Side-chain swaps in a minibinder against a CHY-type domain-containing protein

Target, a CHY-type domain-containing protein: MTSPELPAGERPAADRPAAGRPSVTVFGATVDDQTRCVHYRGPLDVVAIRFYCCGEFYPCFRCHADAADHALSVWPRELFDAHALLCGVCRSTLSIAEYQSSDACPSCGTAFNPGCSLHYPLYFGD

Starting binder: GLFRKFFYLLTVLLRYLKFMIKNGMMSEEEEKISKEFIRKVEEELAKVKNLSFKEQEQYFERWFEENPHLYEEFKKLMKEFDRYGN

Folding the sequences together gives this model.
Amino acid sequence: MTSPELPAGERPAADRPAAGRPSVTVFGATVDDQTRCVHYRGPLDVVAIRFYCCGEFYPCFRCHADAADHALSVWPRELFDAHALLCGVCRSTLSIAEYQSSDACPSCGTAFNPGCSLHYPLYFGD
Amino acid sequence: GLFRKFFYLLTVLLRYLKFMIKNGMMSEEEEKISKEFIRKVEEELAKVKNLSFKEQEQYFERWFEENPHLYEEFKKLMKEFDRYGN
Repeated sequence: MTSPELPAGERPAADRPAAGRPSVTVFGATVDDQTRCVHYRGPLDVVAIRFYCCGEFYPCFRCHADAADHALSVWPRELFDAHALLCGVCRSTLSIAEYQSSDACPSCGTAFNPGCSLHYPLYFGD
Repeated sequence: GLFRKFFYLLTVLLRYLKFMIKNGMMSEEEEKISKEFIRKVEEELAKVKNLSFKEQEQYFERWFEENPHLYEEFKKLMKEFDRYGN
């Protein structure tokens, strides 16, 4: 499937994702390619979150706060099948439901920081 | 002065404290402190609920300037919150 921003089904090769994995841009103060940021740099801090209020991926709420000119809003429960998480290790996305059900990436098996469950209300509704 | 993006972070903190209370994740004393802080902030938010986000931020800037003990309490609660992952 070709991107509509290109003339007649073409785009620069650098913008086209590799076969099988869409390219995802992560905004904010990242410090490596695995989505760690200046705020959370531990070995398991390898998840970026797509914010409901703007639709953009950030490594954490503080990175989003630094960029935001709008009020925070969170994913309503009826939308928990949305792929609002990015695994920084394998670059696949996962749904909110998948993220909340396990401490690990369903695609590559890498462990996520288990303390992140305390921050679920910053991203996801009841 | 107030730290950068304090109003956004205040709204984040309220969501966090309510979550912790609902799920029984606080001691009795922590819950009492948190409920009183939430009550104070929500009373003020109700006064400005029809204003824009920017106008609400300006309102709370003055409110914290007039109530420095509440700003100190906000900072203390944010430090505890920041110790967890993203």

All structures and outcomes here were computed rather than measured, and experiments might disagree with them.

Variant 1. V12W+D82R changed the binder's Val12, which packed from the first helix against target Phe61 and Leu122, and its Asp82, which formed a salt bridge with target Arg62. With both swaps included, the binder was predicted to underperform the starting design. No reliable bound arrangement emerged. Tryptophan may have been too bulky, or arginine may have repelled target Arg62, but the two effects could not be separated.

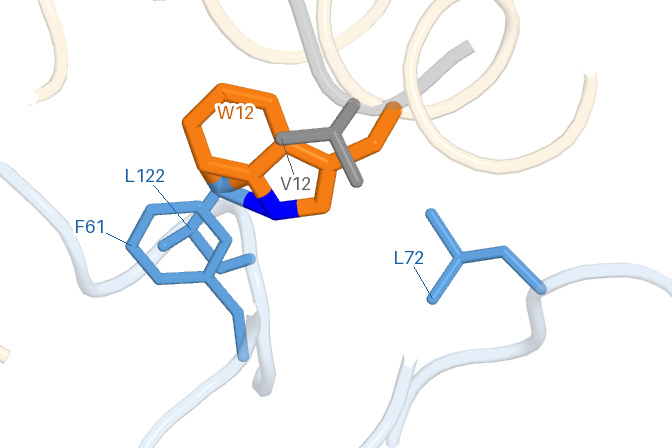
The V12W site with target Phe61, Leu72 and Leu122, with the old side chain gray, the new one orange and target residues blue. Only one of the repeated predictions is pictured each time, with dashes for its possible hydrogen bonds; the description keeps to bonds found in a majority of the models.

Variant 2. F19M replaced a ring in the binder's first helix that rested on target Pro121. In terms of predicted binding, it was a step backward from the best design so far. Met19 touched target Leu118 as well as Pro121, and binder Tyr16 reached target His119. A flat aromatic face probably suited the proline ring better than a flexible chain did, despite the added contacts.

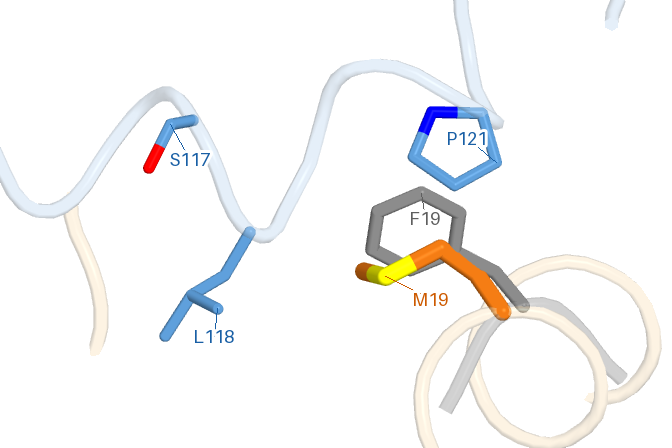
F19M with target Ser117, Leu118 and Pro121.

Variant 3. R15H replaced binder Arg15, which lay against target Val74 and hydrogen-bonded to the backbone of target Pro121. The swap made for a worse binder in the model. His15 kept that bond but packed on target Leu72 and Pro121 instead, while binder Val12 lost touch with target Phe61. The shorter side chain may have shifted the helix to a less favorable position.

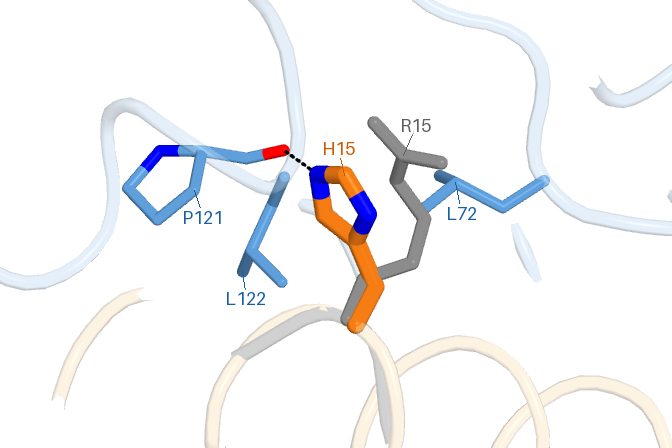
R15H with target Leu72, Pro121 and Leu122, the old binder superimposed on the new pose.

Variant 4. Y8I replaced binder Tyr8, which hydrogen-bonded to target His64 and packed against it and target Ala65, Ala68 and Leu72. Predicted affinity came out about flat, so the swap was not kept. Ile8 touched only the alanines, and binder Leu9 gained contact with target Ala65, while binder Arg4 lost its salt bridge to target Asp66. The tyrosine's hydrogen bond therefore appeared dispensable, at least with a branched aliphatic replacement.

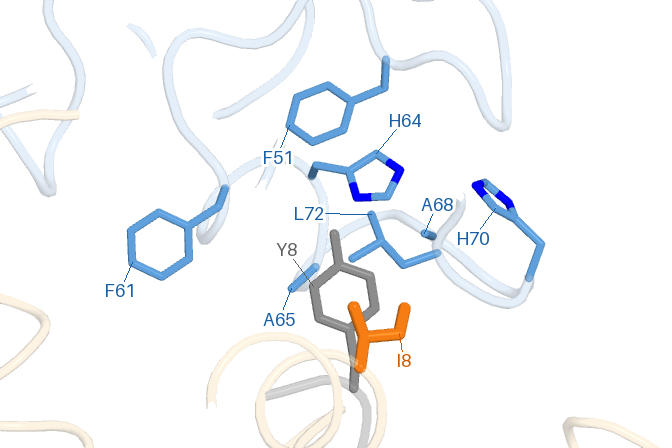
Y8I with target Phe51, Phe61, His64, Ala65, Ala68, His70 and Leu72.

Variant 5. V12K changed only binder Val12, the neighbor of target Phe61 and Leu122. Edited this way, the binder was expected to bind far less strongly than the best design so far. The model found no convincing way to seat it. Burying a charged amine against hydrophobic residues is costly, and both replacements tried here were larger than valine, suggesting a snug, nonpolar site.

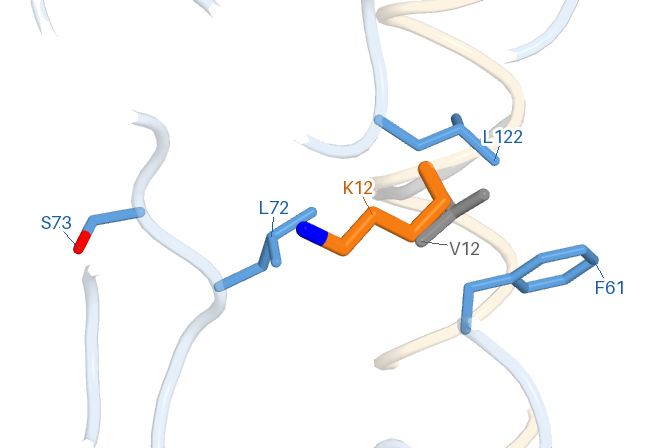
V12K with target Phe61, Leu72, Ser73 and Leu122, the variant superimposed on the earlier design's pose.

Variant 6. Y8F removed the hydroxyl from binder Tyr8, the hydrogen-bond partner of target His64. Predicted binding strength seemed lower than for the best design so far. Phe8 retained the packing and added target His70, but the hydrogen bond disappeared, as did one from binder Lys5 to the backbone of target Ala65. Isoleucine had lost both without penalty, so these losses alone did not explain the result.

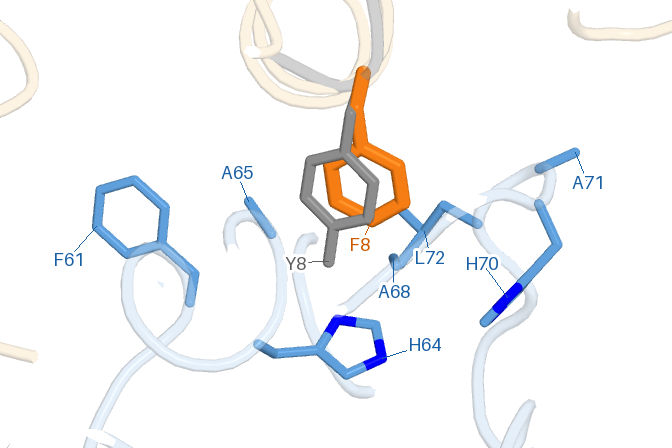
Y8F with target Phe61, His64, Ala65, Ala68, His70, Ala71 and Leu72.

Variant 7. N86F changed the binder's last residue, which packed on target Tyr40 and Cys60 and made backbone-involving hydrogen bonds with target Val47, Pro59 and Tyr123. With this swap included, the binder was predicted to track the best design so far closely, and Asn86 stayed. Phe86 settled elsewhere, against target Phe61, Leu118, His119 and Leu122, while binder Phe81 stopped packing on target His119. The tail apparently traded one set of contacts for another of similar worth.

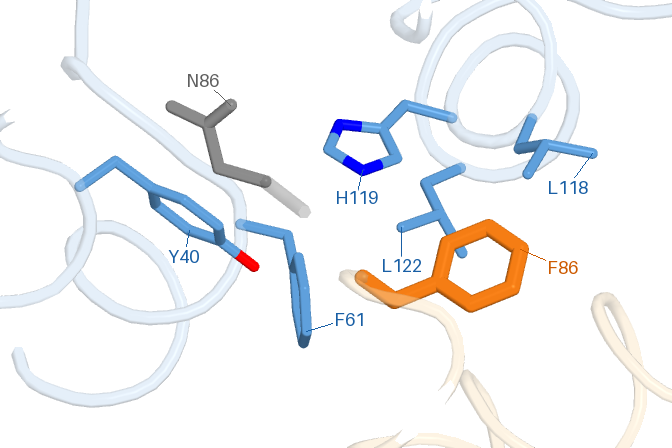
N86F with target Tyr40, Phe61, Leu118, His119 and Leu122, the old binder superimposed on the new pose.

Variant 8. N86P replaced the same binder asparagine, with its hydrogen bonds and its packing on target Tyr40 and Cys60. In terms of predicted binding, this was an improvement, and it became the best design so far. Pro86 gave up the hydrogen bonds but held on to target Tyr40 and Cys60 and added Asp45 and Cys116. Its compact ring probably fitted this recess well, and by restricting the backbone it may have lowered the cost of ordering the tail.

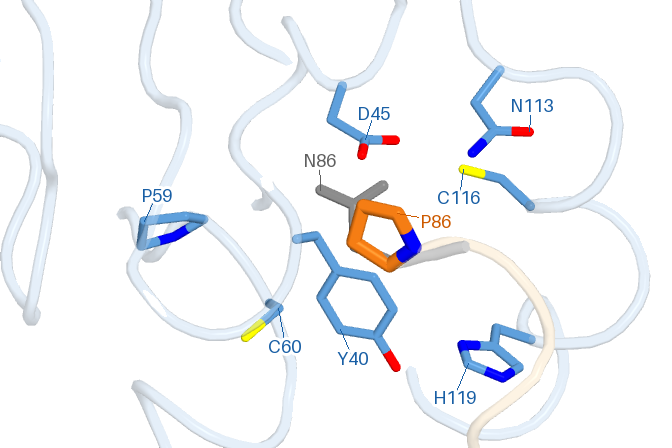
N86P with target Tyr40, Asp45, Pro59, Cys60, Asn113, Cys116 and His119.

Variant 9. M78E put an acid in the binder's fourth helix, where Met78 only grazed target Arg62. Against the target, it made for a worse predicted binder. Glu78 did form a salt bridge with that arginine. Farther off, binder Lys5 took over from Arg4 in pairing with target Asp66 and lost its hydrogen bonds to the target backbone. The new bridge may not have repaid those losses and the cost of stripping water from a carboxylate.

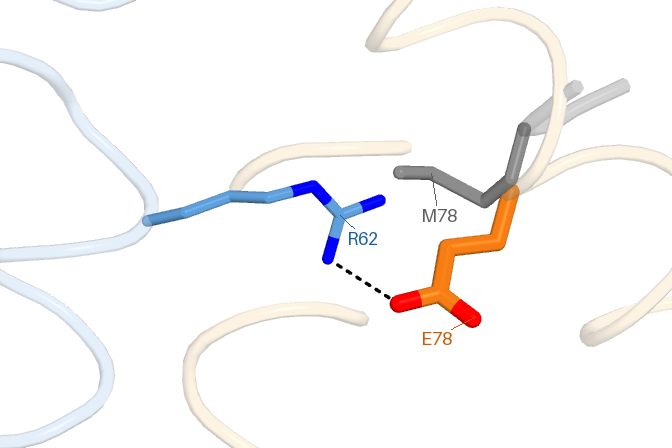
M78E with target Arg62.

Variant 10. G85Q added a side chain to binder Gly85, whose backbone hydrogen-bonded to target His119. The computed affinity went down relative to the best design so far. Gln85 packed on target Tyr40, but the backbone bond was lost, binder Phe81 and Tyr84 also loosened their hold on target His119, and binder Pro86 left target Asp45. The tail probably needed glycine's small size or backbone freedom to lie properly.

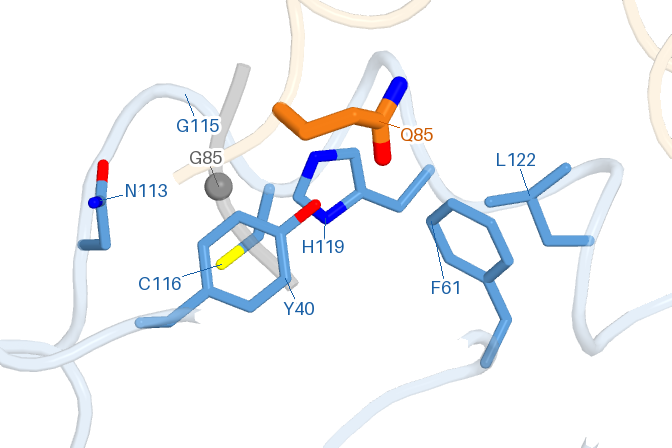
G85Q with target Tyr40, Phe61, Asn113, Gly115, Cys116, His119 and Leu122.

Variant 11. K5L replaced binder Lys5, which hydrogen-bonded to the backbone of target Ala65 and Ala68 and lay against Ala65 and Asp66. So edited, the binder was expected to bind less strongly. Leu5 hardly reached the target, and binder Arg4 lost its salt bridge to target Asp66. Lysine's amine likely suited the exposed carbonyls at the end of this target helix, to which leucine could donate nothing.

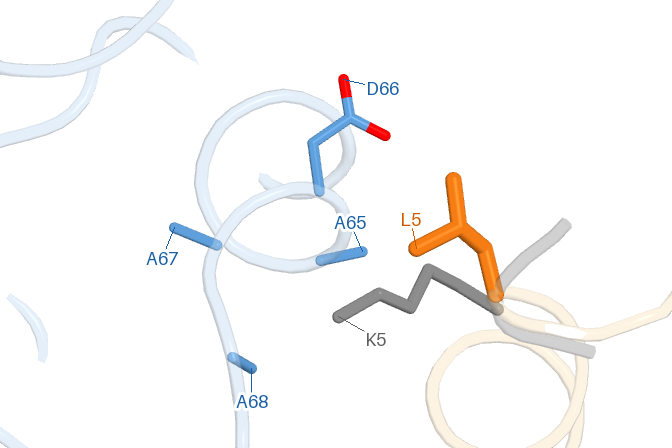
K5L with target Ala65, Asp66, Ala67 and Ala68.

Variant 12. F19M was tried on the binder that now carried Pro86, again replacing the ring on target Pro121. Predicted binding strength seemed lower than for the best design so far. This time Met19 touched only that proline. The same result in both backgrounds supported a preference for the aromatic ring.

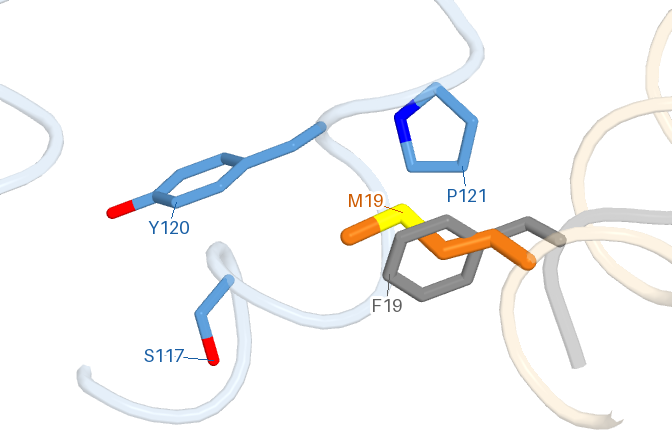
F19M with target Ser117, Tyr120 and Pro121.

Variant 13. F81V shrank binder Phe81, which packed from the fourth helix on target Phe61, His119 and Leu122 and hydrogen-bonded through its backbone to His119. With this swap included, the binder was predicted to outbind the best design so far by a wide margin, and it was carried forward. Val81 kept only the packing on target Phe61 and the backbone bond. Around it, binder Met78 reached target Phe61, binder Phe19 reached target Leu118, and the backbone of binder Asp82 bonded to target Tyr40, although binder Gly85 lost its bond to target His119. The large ring had probably propped the surfaces apart, and valine let its neighbors settle.

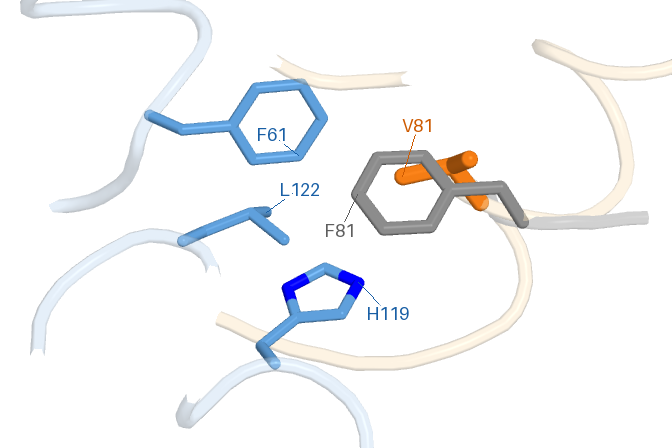
F81V with target Phe61, His119 and Leu122.

Variant 14. F53Y+E57N changed the binder's third helix, where Phe53 packed on target Asp69, His70 and Ala71 and Glu57 had no lasting target contact. In terms of predicted binding, the pair was an improvement and became the best design so far. Tyr53 touched the same residues, and Asn57 also stayed clear of the target. Elsewhere, binder Tyr84 and Gly85 engaged target Gly115, and binder Lys5 traded its packing for a hydrogen bond to the backbone of target Asp66. The local contacts did not explain the gain, and neither swap could be credited alone.

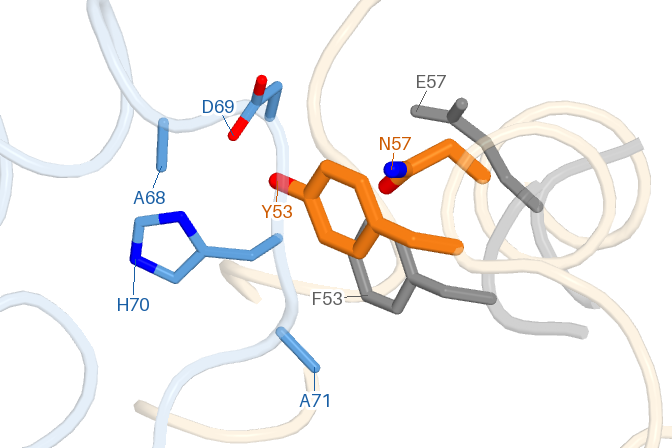
F53Y+E57N with target Ala68, Asp69, His70 and Ala71.

Variant 15. F7Y+G85D changed binder Phe7, which only brushed target Ala71, and binder Gly85, whose backbone now bonded to target Asn113 and Gly115. Together they made for a worse binder in the model. Tyr7 remained peripheral. Asp85 hydrogen-bonded to target Asn113 and His119, but lost the bond to Gly115 and sat near the like charge of target Asp45. Repulsion and the loss of glycine were plausible causes, though the swaps were not tested separately.

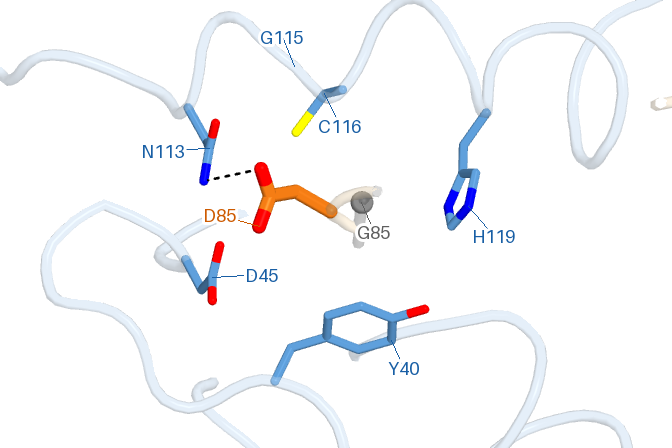
G85D with target Tyr40, Asp45, Asn113, Gly115, Cys116 and His119.

Variant 16. T11V exchanged a hydroxyl for a methyl group at binder Thr11, which scarcely met target Leu72. Predicted affinity stayed about level, and the swap was not kept. Val11 was just as marginal, which probably explained the indifference. The backbone bond between binder Gly85 and target Gly115 vanished without evident cost.

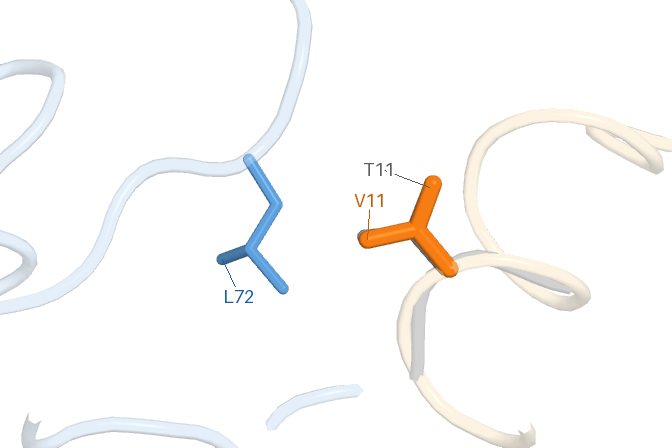
T11V with target Leu72.

Variant 17. G85Y placed a ring at binder Gly85, the backbone partner of target Asn113 and Gly115. Edited this way, the binder was expected to bind less strongly than the best design so far. Tyr85 packed on both residues and bonded through its backbone to target His119, but the original bonds were lost, along with that of binder Tyr84 to target Tyr40. Amide, acidic and aromatic replacements had all fared worse, pointing to a need for glycine's shape more than for any single bond.

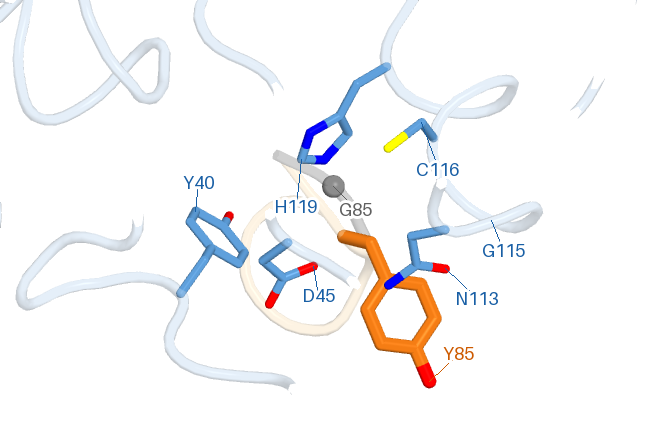
G85Y with target Tyr40, Asp45, Asn113, Gly115, Cys116 and His119.

Variant 18. D82N neutralized binder Asp82, which packed and formed a salt bridge with target Arg62 and bonded through its backbone to target Tyr40. Predicted binding strength seemed level with the best design so far, and the swap was not kept. Asn82 lost the salt bridge but preserved its other contacts, suggesting that the charge pair contributed little.

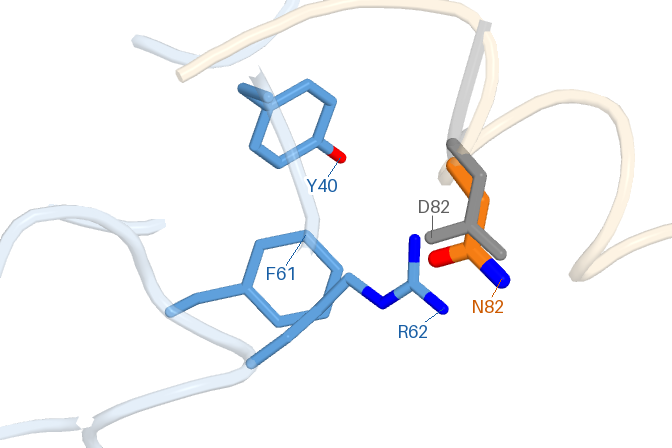
D82N with target Tyr40, Phe61 and Arg62.

The best design overall was variant 14, which carried F53Y+E57N+F81V+N86P. Its interface was modelled with confidence, and it was predicted to bind far better than the starting design.

Final binder: GLFRKFFYLLTVLLRYLKFMIKNGMMSEEEEKISKEFIRKVEEELAKVKNLSYKEQNQYFERWFEENPHLYEEFKKLMKEVDRYGP

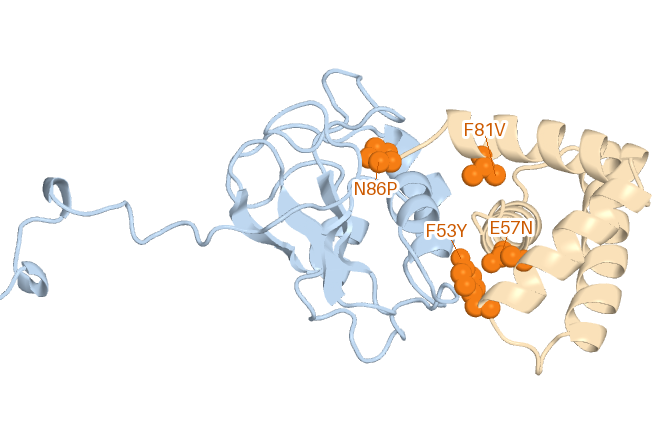
The whole final complex, with the target pale blue, the binder pale orange and the side chains that differ from the start as orange spheres.

The predictions favored compact, nonpolar side chains around target Phe61 and Leu122, with valine at binder positions 12 and 81 and Leu9 and Met78 alongside. Along the binder's first helix, they favored Lys5 for the target backbone around Ala65, the long Arg15 for target Val74 and Pro121, and aromatic Phe19 on that proline. Position 8 accepted tyrosine or isoleucine but did worse with phenylalanine. The binder's tail did best with Gly85 followed by Pro86 against target Tyr40 and Cys60, while Tyr53 and Asn57 were supported only as a pair.

The predictions argued against a large or charged residue at binder position 12, a bulky ring at 81, an acid at 78 and the side chains tried at 85. Salt bridges to target Arg62 offered little, and how well the surfaces fitted appeared to matter more than how much any one side chain touched.